This is about the major tail protein.

Target sequence: MKDYTYTIEVKGKTKKKTVLTFFYKGEKFGTRTSTKPPEAFEAYAVVEEPGQAPGILAVGKIKTCEQNTREMNNFYSRTGRQEKAFTILLK

Starting binder: GKKRKLSKKQVKETKKFLKKQLKKLDKLIKEVSDDALNQINMAVIVLVSVMPDYPSPKKGKESKPTKEEIEEVKKAAKALINSDEDLYVPQ

Co-folded model of the target and the binder:
């Protein structure tokens, strides 16, 4: 399942910010802009529904993305939903 | 378009999930941090799926919501939590 790609850039001269841009099959589906440096970002999480563009669930540390992924999948399971979340490492 | 009515148990789980996200968001409130954005995304993904009038996030939209947008997410979640109405999800 590896149609997910990303870019990460640092923008600005004085007040630097990190911009992550996320793609599915070459199409942009989300961004995150942050004052944290690129090293702070280890993973992101997405939600998929068949036939739909993915959505960004979380961006940050691996543990945060995994926790939010588990919480969302537990919710989907308990409510009989077909959506699925998963964590993707930035590397 | 086809819709499916959630059972009373599934409605209760949806409200419980949204309450949890609002609690986490309240603890993060002083700035629109990356963690706050993650909790907003957790809530918005669910709100979009169960509220037919709730606006979907645009593809490729920059990820930084305004304070007004955050308050609208909180308002919508609170209204759903306090409602006795049935909930429906797409199928």
């Amino acid at each position: 399942m590896k149609d997910y790609t990303y870019t990460i850039e640092v923008k600005g001269k004085t007040k630097k910010k990190t911009v992550l841009t996320f793609f599915y099959k070459g199409e942009k589906f989300g961004t995150r802009t942050s004052t944290k440096p690129p090293e702070a970002f280890e993973a992101y999480a997405v939600v998929e529904e068949p036939g739909q563009a993915p959505g960004i669930l979380a961006v940050g540390k691996i543990k945060t993305c995994e926790q939010n992924t588990r919480e969302m999948n537990n919710f989907y399971s308990r409510t009989g939903r077909q959506e699925k979340a998963f964590t993707i490492l930035l590397k | 378009g086809k819709k499916r009515k959630l059972s009373k148990k599934q409605v209760k789980e949806t409200k419980k999930f949204l309450k949890k996200q609002l609690k986490k968001l309240d603890k993060l409130i002083k700035e629109v941090s990356d963690d706050a954005l993650n909790q907003i995304n957790m809530a918005v993904i669910v709100l979009v799926s169960v509220m037919p009038d709730y606006p979907s996030p645009k593809k490729g939209k920059e990820s930084k919501p305004t304070k007004e947008e955050i308050e609208e997410v909180k308002k919508a979640a609170k209204a759903l939590i306090n409602s006795d109405e049935d909930l429906y999800v797409p199928q």

Every ranking and contact below comes from a structure prediction model's view of the interface, not from a lab measurement.

### Variant 1: D to N at position 34

This edit, at a helix 2 position in the binder, ranks worse than the starting design, so the start stays the incumbent. D34 forms a salt bridge with target R32, hydrogen-bonds to S34 and rests against F41. N34 still hydrogen-bonds to R32 and picks up the backbone of V59, but the salt bridge, S34 and F41 are gone. The likely reason is charge: asparagine is nearly the same size as aspartate but neutral, so it answers the positive R32 less strongly.

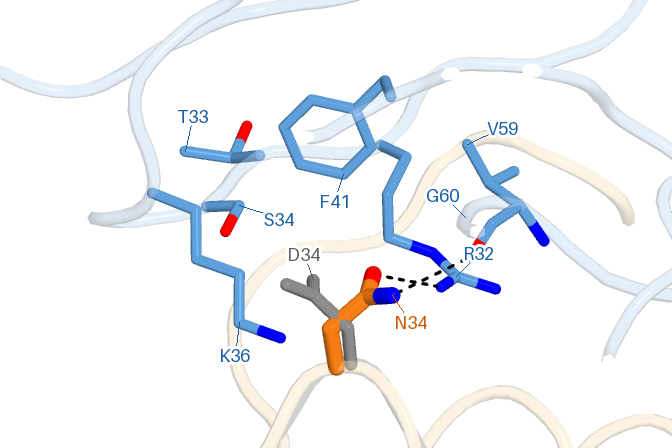
D to N at position 34, with the old side chain in gray, the new one in orange and target residues, including R32, S34, F41 and V59, in blue. Only one of the repeated predictions is pictured each time, with dashes for its possible hydrogen bonds; the text goes by what most predictions agree on, which may be fewer bonds.

### Variant 2: Q to E at position 10

Here the edit comes out ahead in the prediction and becomes the new incumbent. Position 10 is on binder helix 1. Q10 sits against target T79 and its side chain hydrogen-bonds to that residue's backbone; E10 keeps the contact with T79 but loses the hydrogen bond. Binder R4 now reaches the backbone of T79 as well as G80. The contacts at position 10 alone would not predict a gain. One possible reason is that a negative charge suits a neighborhood containing the target's positive R78.

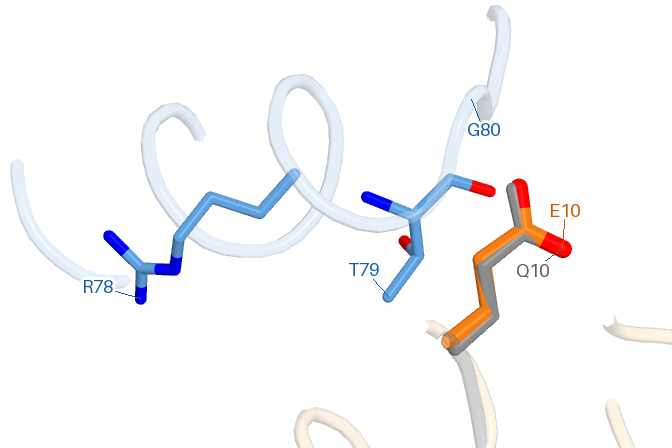
Q to E at position 10, shown with target residues R78, T79 and G80.

### Variant 3: E to D at position 13

The shorter acid is expected to be a weaker binder, and the incumbent stays. E13, one helical turn along from position 10, both lies against target R78 and forms a salt bridge with it. D13 keeps the salt bridge but loses the packing. Both side chains carry the same charge, so the difference is probably length: aspartate is one carbon shorter and covers less of the arginine.

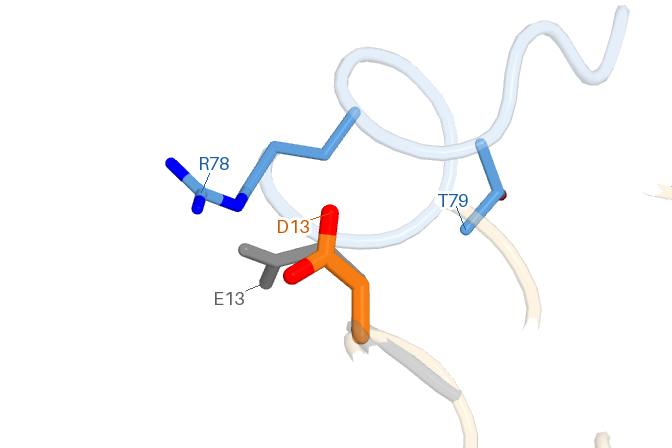
E to D at position 13, shown with target residues R78 and T79.

### Variant 4: D to G at position 34

Back at position 34, this edit ranks far worse than the incumbent and is dropped. Glycine has no side chain, so the salt bridge with target R32, the hydrogen bond to S34 and the contact with F41 all vanish, leaving only a marginal touch on K36. The whole predicted pose shifts too, and binder L37 and N38 lose their contacts with R32. Losing the charged side chain is the likely root, though the shift makes it hard to separate cause from consequence.

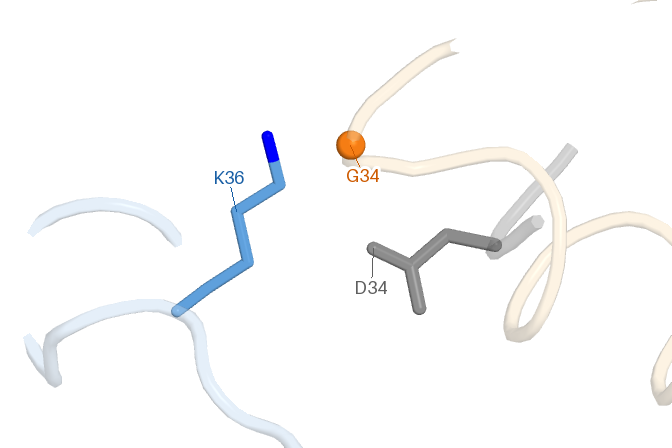
D to G at position 34, with the old binder laid onto the new pose and target K36 drawn.

### Variant 5: E to T at position 10

Threonine in place of the incumbent's E10 comes out behind in the prediction, so E10 stays. T10 still sits against target T79, so the direct contact looks unchanged. Elsewhere, R4 loses its hydrogen bond to the backbone of G80, and T14 and K20 lose packing on F75 and E71, while L6 gains contact with T79. The loss of negative charge near R78 may matter here, but the contacts don't settle it.

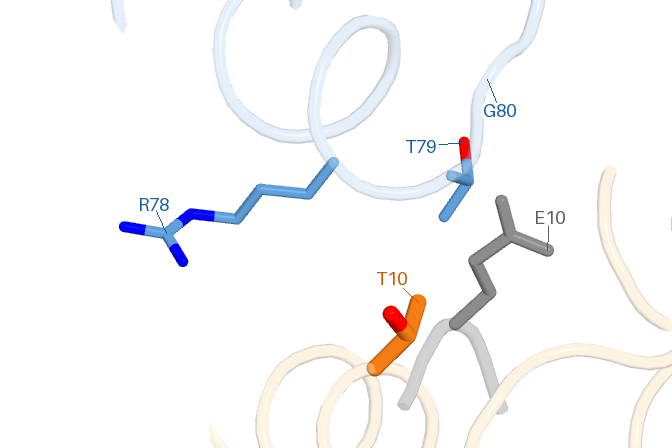
E to T at position 10, shown with target residues R78, T79 and G80.

### Variant 6: E to R at position 10

This charge reversal ranks much worse, and the incumbent is unchanged. On paper R10 does more than E10: it rests on both T79 and G80 and hydrogen-bonds to the backbone of T79. Yet R4 gives up its own hydrogen bond to that same backbone. A plausible reading is that a positive side chain is poorly placed near target R78, and that the extra contacts don't make up for it.

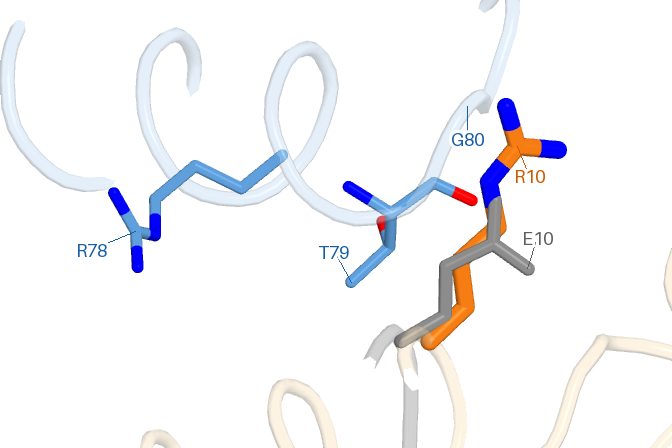
E to R at position 10, shown with target residues R78, T79 and G80.

### Variant 7: M to R at position 42

At this helix 2 position, the edit is expected to give a weaker binder, and M42 stays. M42 lies across target L57, N68, E71 and M72. R42 keeps its contact with L57 and M72, hydrogen-bonds to N68 and forms a salt bridge with E71. The cost shows up on helix 1, where K20 loses its salt bridge with E71 and F17 loses its contact there. The new arginine seems to take over a partner that was already in use, while putting a charge beside greasy L57 and M72.

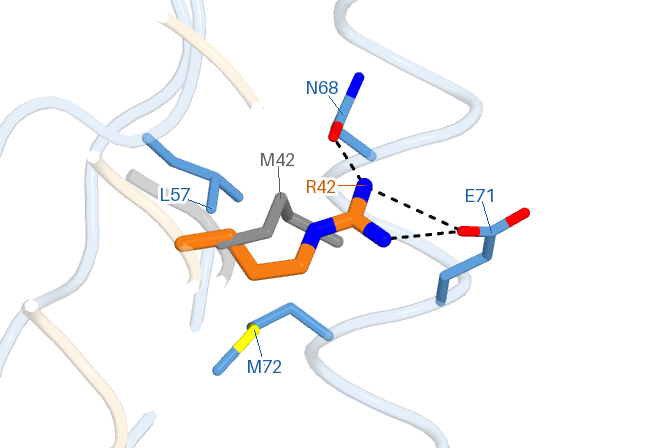
M to R at position 42, shown with target residues L57, N68, E71 and M72.

### Variant 8: K to R at position 20

Swapping one positive side chain for another leaves the ranking about level, so the incumbent carries on without the edit. K20, on helix 1, packs against target E71 and forms a salt bridge with it; R20 keeps the salt bridge and loses the packing. The shared positive charge probably explains why so little changes.

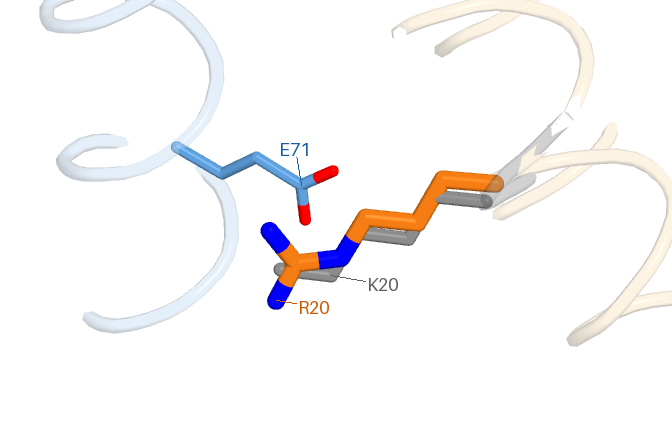
K to R at position 20, shown with target residue E71.

### Variant 9: I to M at position 40

This helix 2 edit comes out far ahead in the prediction and joins Q10E in the new incumbent. Neither I40 nor M40 makes a lasting contact with the target, and no other contact changes. The interface therefore doesn't explain the gain. An effect within the binder itself is possible, but nothing here shows it.

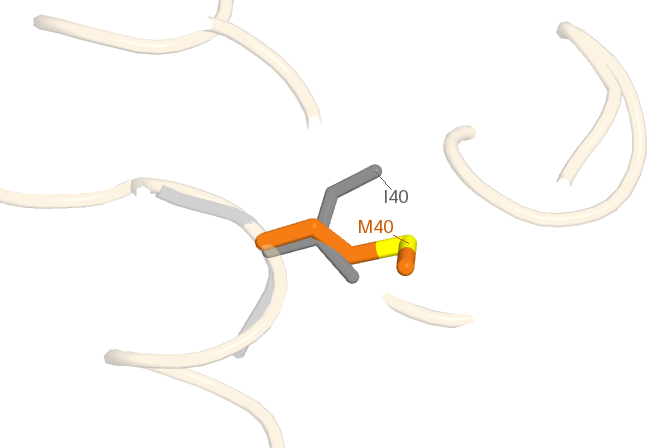
I to M at position 40, where no target residue is close enough to be drawn.

### Variant 10: M to V at position 42

Valine at position 42 ranks far worse than the incumbent's methionine, and the edit is not kept. V42 still meets target L57 and M72 but no longer reaches N68 or E71. Nearby, N41 loses its contact with L57, V46 with M72 and K20 its packing on E71. Valine is greasy like methionine but shorter, so size is the likely problem.

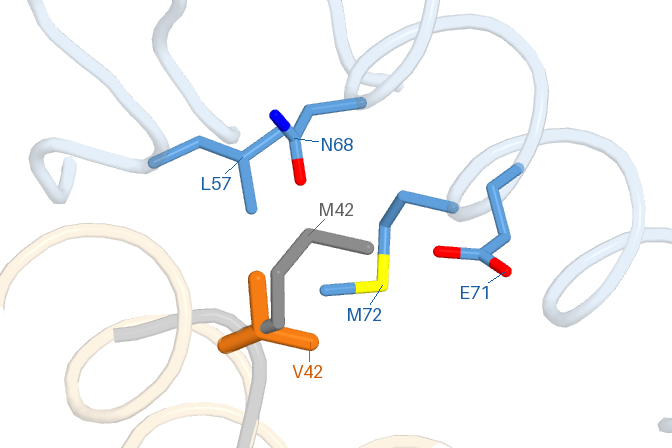
M to V at position 42, shown with target residues L57, N68, E71 and M72.

### Variant 11: R to Q at position 4

Near the binder's N-terminus, on its first strand, this edit is expected to be a weaker binder, and R4 stays. The R4 side chain hydrogen-bonds to the backbone of target T79 and G80. Q4 makes no lasting contact at all. Glutamine can hydrogen-bond too, but it is shorter than arginine and probably falls short.

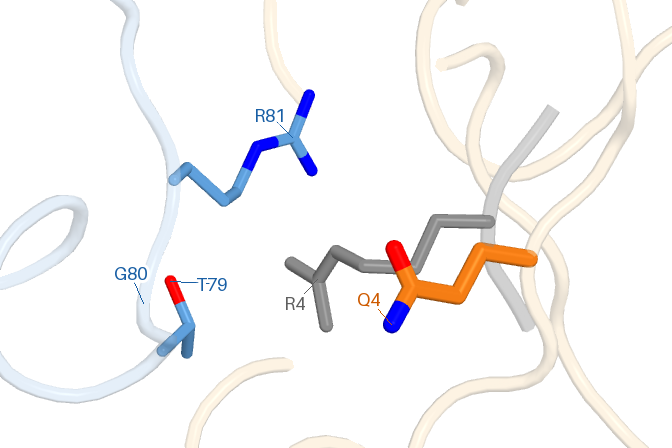
R to Q at position 4, shown with target residues T79, G80 and R81.

### Variant 12: D to F at position 34

Phenylalanine at position 34 falls far behind the incumbent in the prediction, so D34 remains. F34 has plenty to touch: target R32, S34, F41 and V59. What it can't do is replace the salt bridge with R32 or the hydrogen bond to S34. N38 also loses its hydrogen bond to R32, and N41 the one to the backbone of I56. Added bulk apparently doesn't make up for the missing negative charge.

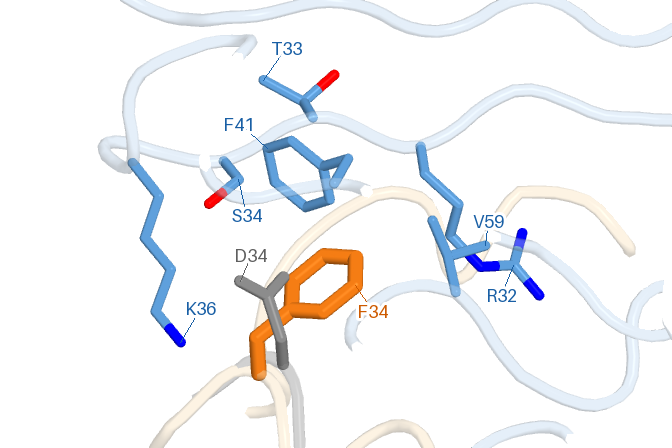
D to F at position 34, shown with target residues including R32, S34, F41 and V59.

### Variant 13: F to E at position 17

The incumbent keeps F17, since this helix 1 edit ranks much worse. F17 covers target E71, M72 and F75. E17 keeps only F75 and gains a salt bridge with R78. T14 also loses its contact with F75. The likely reason is polarity: a charged side chain is a poor match for greasy M72 and F75, and it adds a negative charge close to E71.

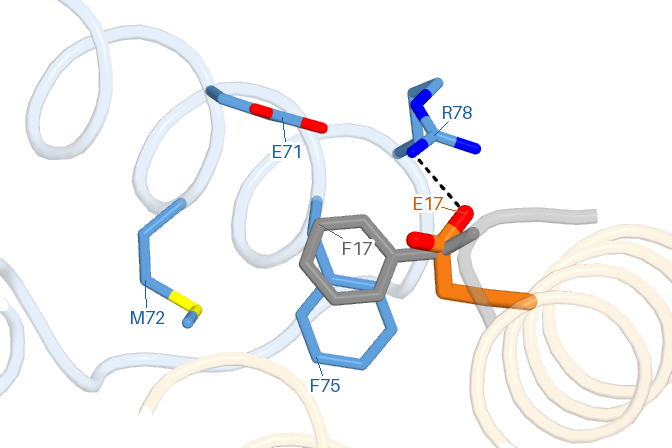
F to E at position 17, shown with target residues E71, M72, F75 and R78.

### Variant 14: E to N at position 10

Asparagine at position 10 comes out well behind in the prediction, leaving E10 in place. N10 moves from target T79 to R78, resting on it and hydrogen-bonding to its backbone. Meanwhile R4 loses its hydrogen bond to the backbone of G80, and Q21 its hydrogen bond to E71. As with threonine, the negative charge is gone, which may be part of the reason.

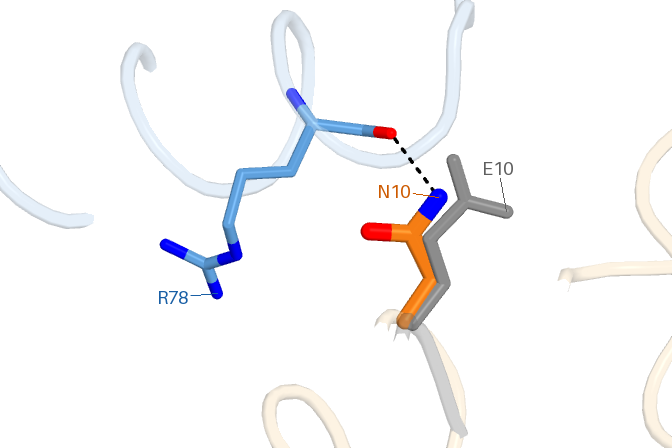
E to N at position 10, with the old binder laid onto the new pose and target R78 drawn.

### Variant 15: Q to M at position 39

This helix 2 edit is expected to be a much weaker binder, so Q39 stays. Both Q39 and M39 only graze target N68, and the one nearby loss is V46's contact with M72. That is little to explain such a large drop. Trading a polar side chain for a greasy one beside polar N68 may contribute.

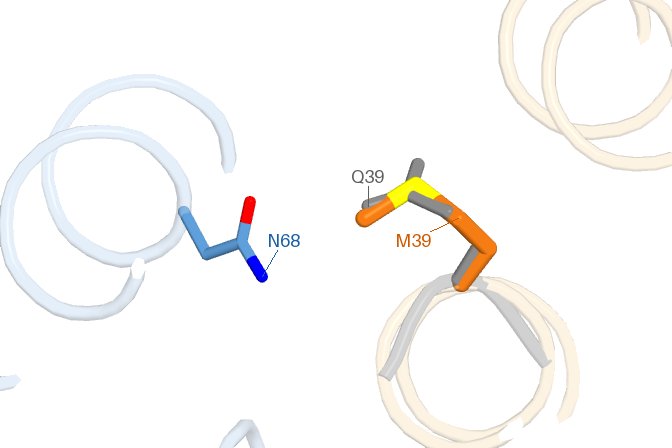
Q to M at position 39, shown with target residue N68.

### Variant 16: R to K at position 4

Lysine ranks worse than the incumbent's R4 and is not carried forward. It keeps the positive charge but loses the hydrogen bonds to the backbone of target T79 and G80, with only a faint touch on G80 left. Charge alone, it seems, is not what R4 provides.

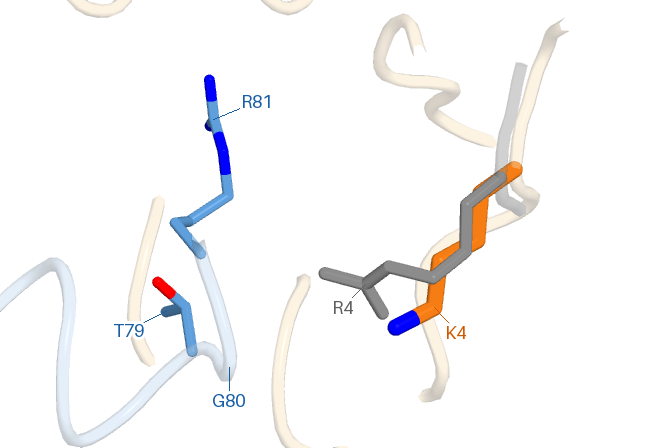
R to K at position 4, shown with target residues T79, G80 and R81.

### Variant 17: A to L at position 43

The larger side chain on helix 2 comes out ahead in the prediction and is carried forward. Neither A43 nor L43 makes a lasting contact with the target. Two loop residues do gain some: K59 now lies against target F29, and E62 forms a salt bridge with K11. How an edit at position 43 would bring that about isn't clear from the contacts.

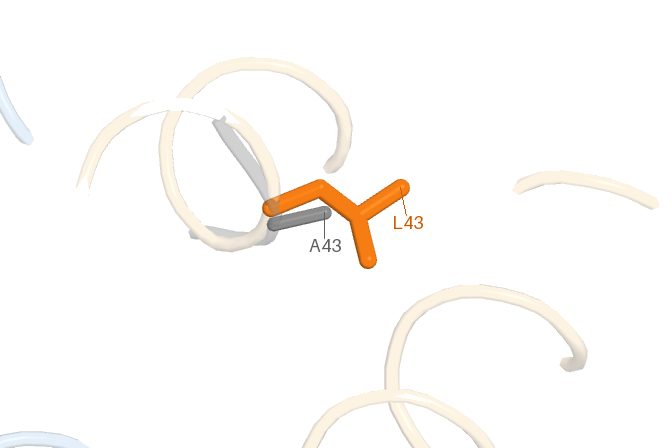
A to L at position 43, where no target residue is close enough to be drawn.

### The best design and what this target wants

The overall best is this last incumbent, carrying Q10E, I40M and A43L. It ranks far better than the start.

Final binder: GKKRKLSKKEVKETKKFLKKQLKKLDKLIKEVSDDALNQMNMLVIVLVSVMPDYPSPKKGKESKPTKEEIEEVKKAAKALINSDEDLYVPQ

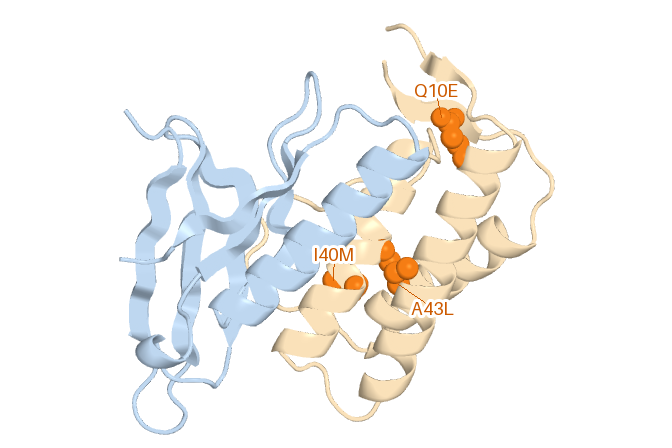
The whole final complex, with the target in pale blue, the binder in pale orange and the side chains that differ from the start as orange spheres.

The predictions favor a binder that matches charge at the edges and stays greasy in the middle. Position 34 wants aspartate for target R32: neutral asparagine, bare glycine and bulky phenylalanine all rank worse. Position 13 prefers glutamate to the shorter aspartate against R78. Position 10 also favors glutamate, over glutamine, threonine, asparagine and arginine, though its contacts never fully say why. Position 20 needs a positive charge for E71, and lysine and arginine do about equally well.

In the middle, position 17 favors phenylalanine over glutamate against M72 and F75, and position 42 favors long, uncharged methionine over valine or arginine. At position 4, arginine's hydrogen bonds to the backbone of T79 and G80 matter, and neither lysine nor glutamine replaces them. Glutamine is preferred to methionine at position 39.

Avoid judging an edit by its new contacts alone: R10, R42 and F34 all gain some and still rank worse. Positions 40 and 43 teach the reverse, since methionine and leucine there improve the ranking without touching the target, for reasons that remain open.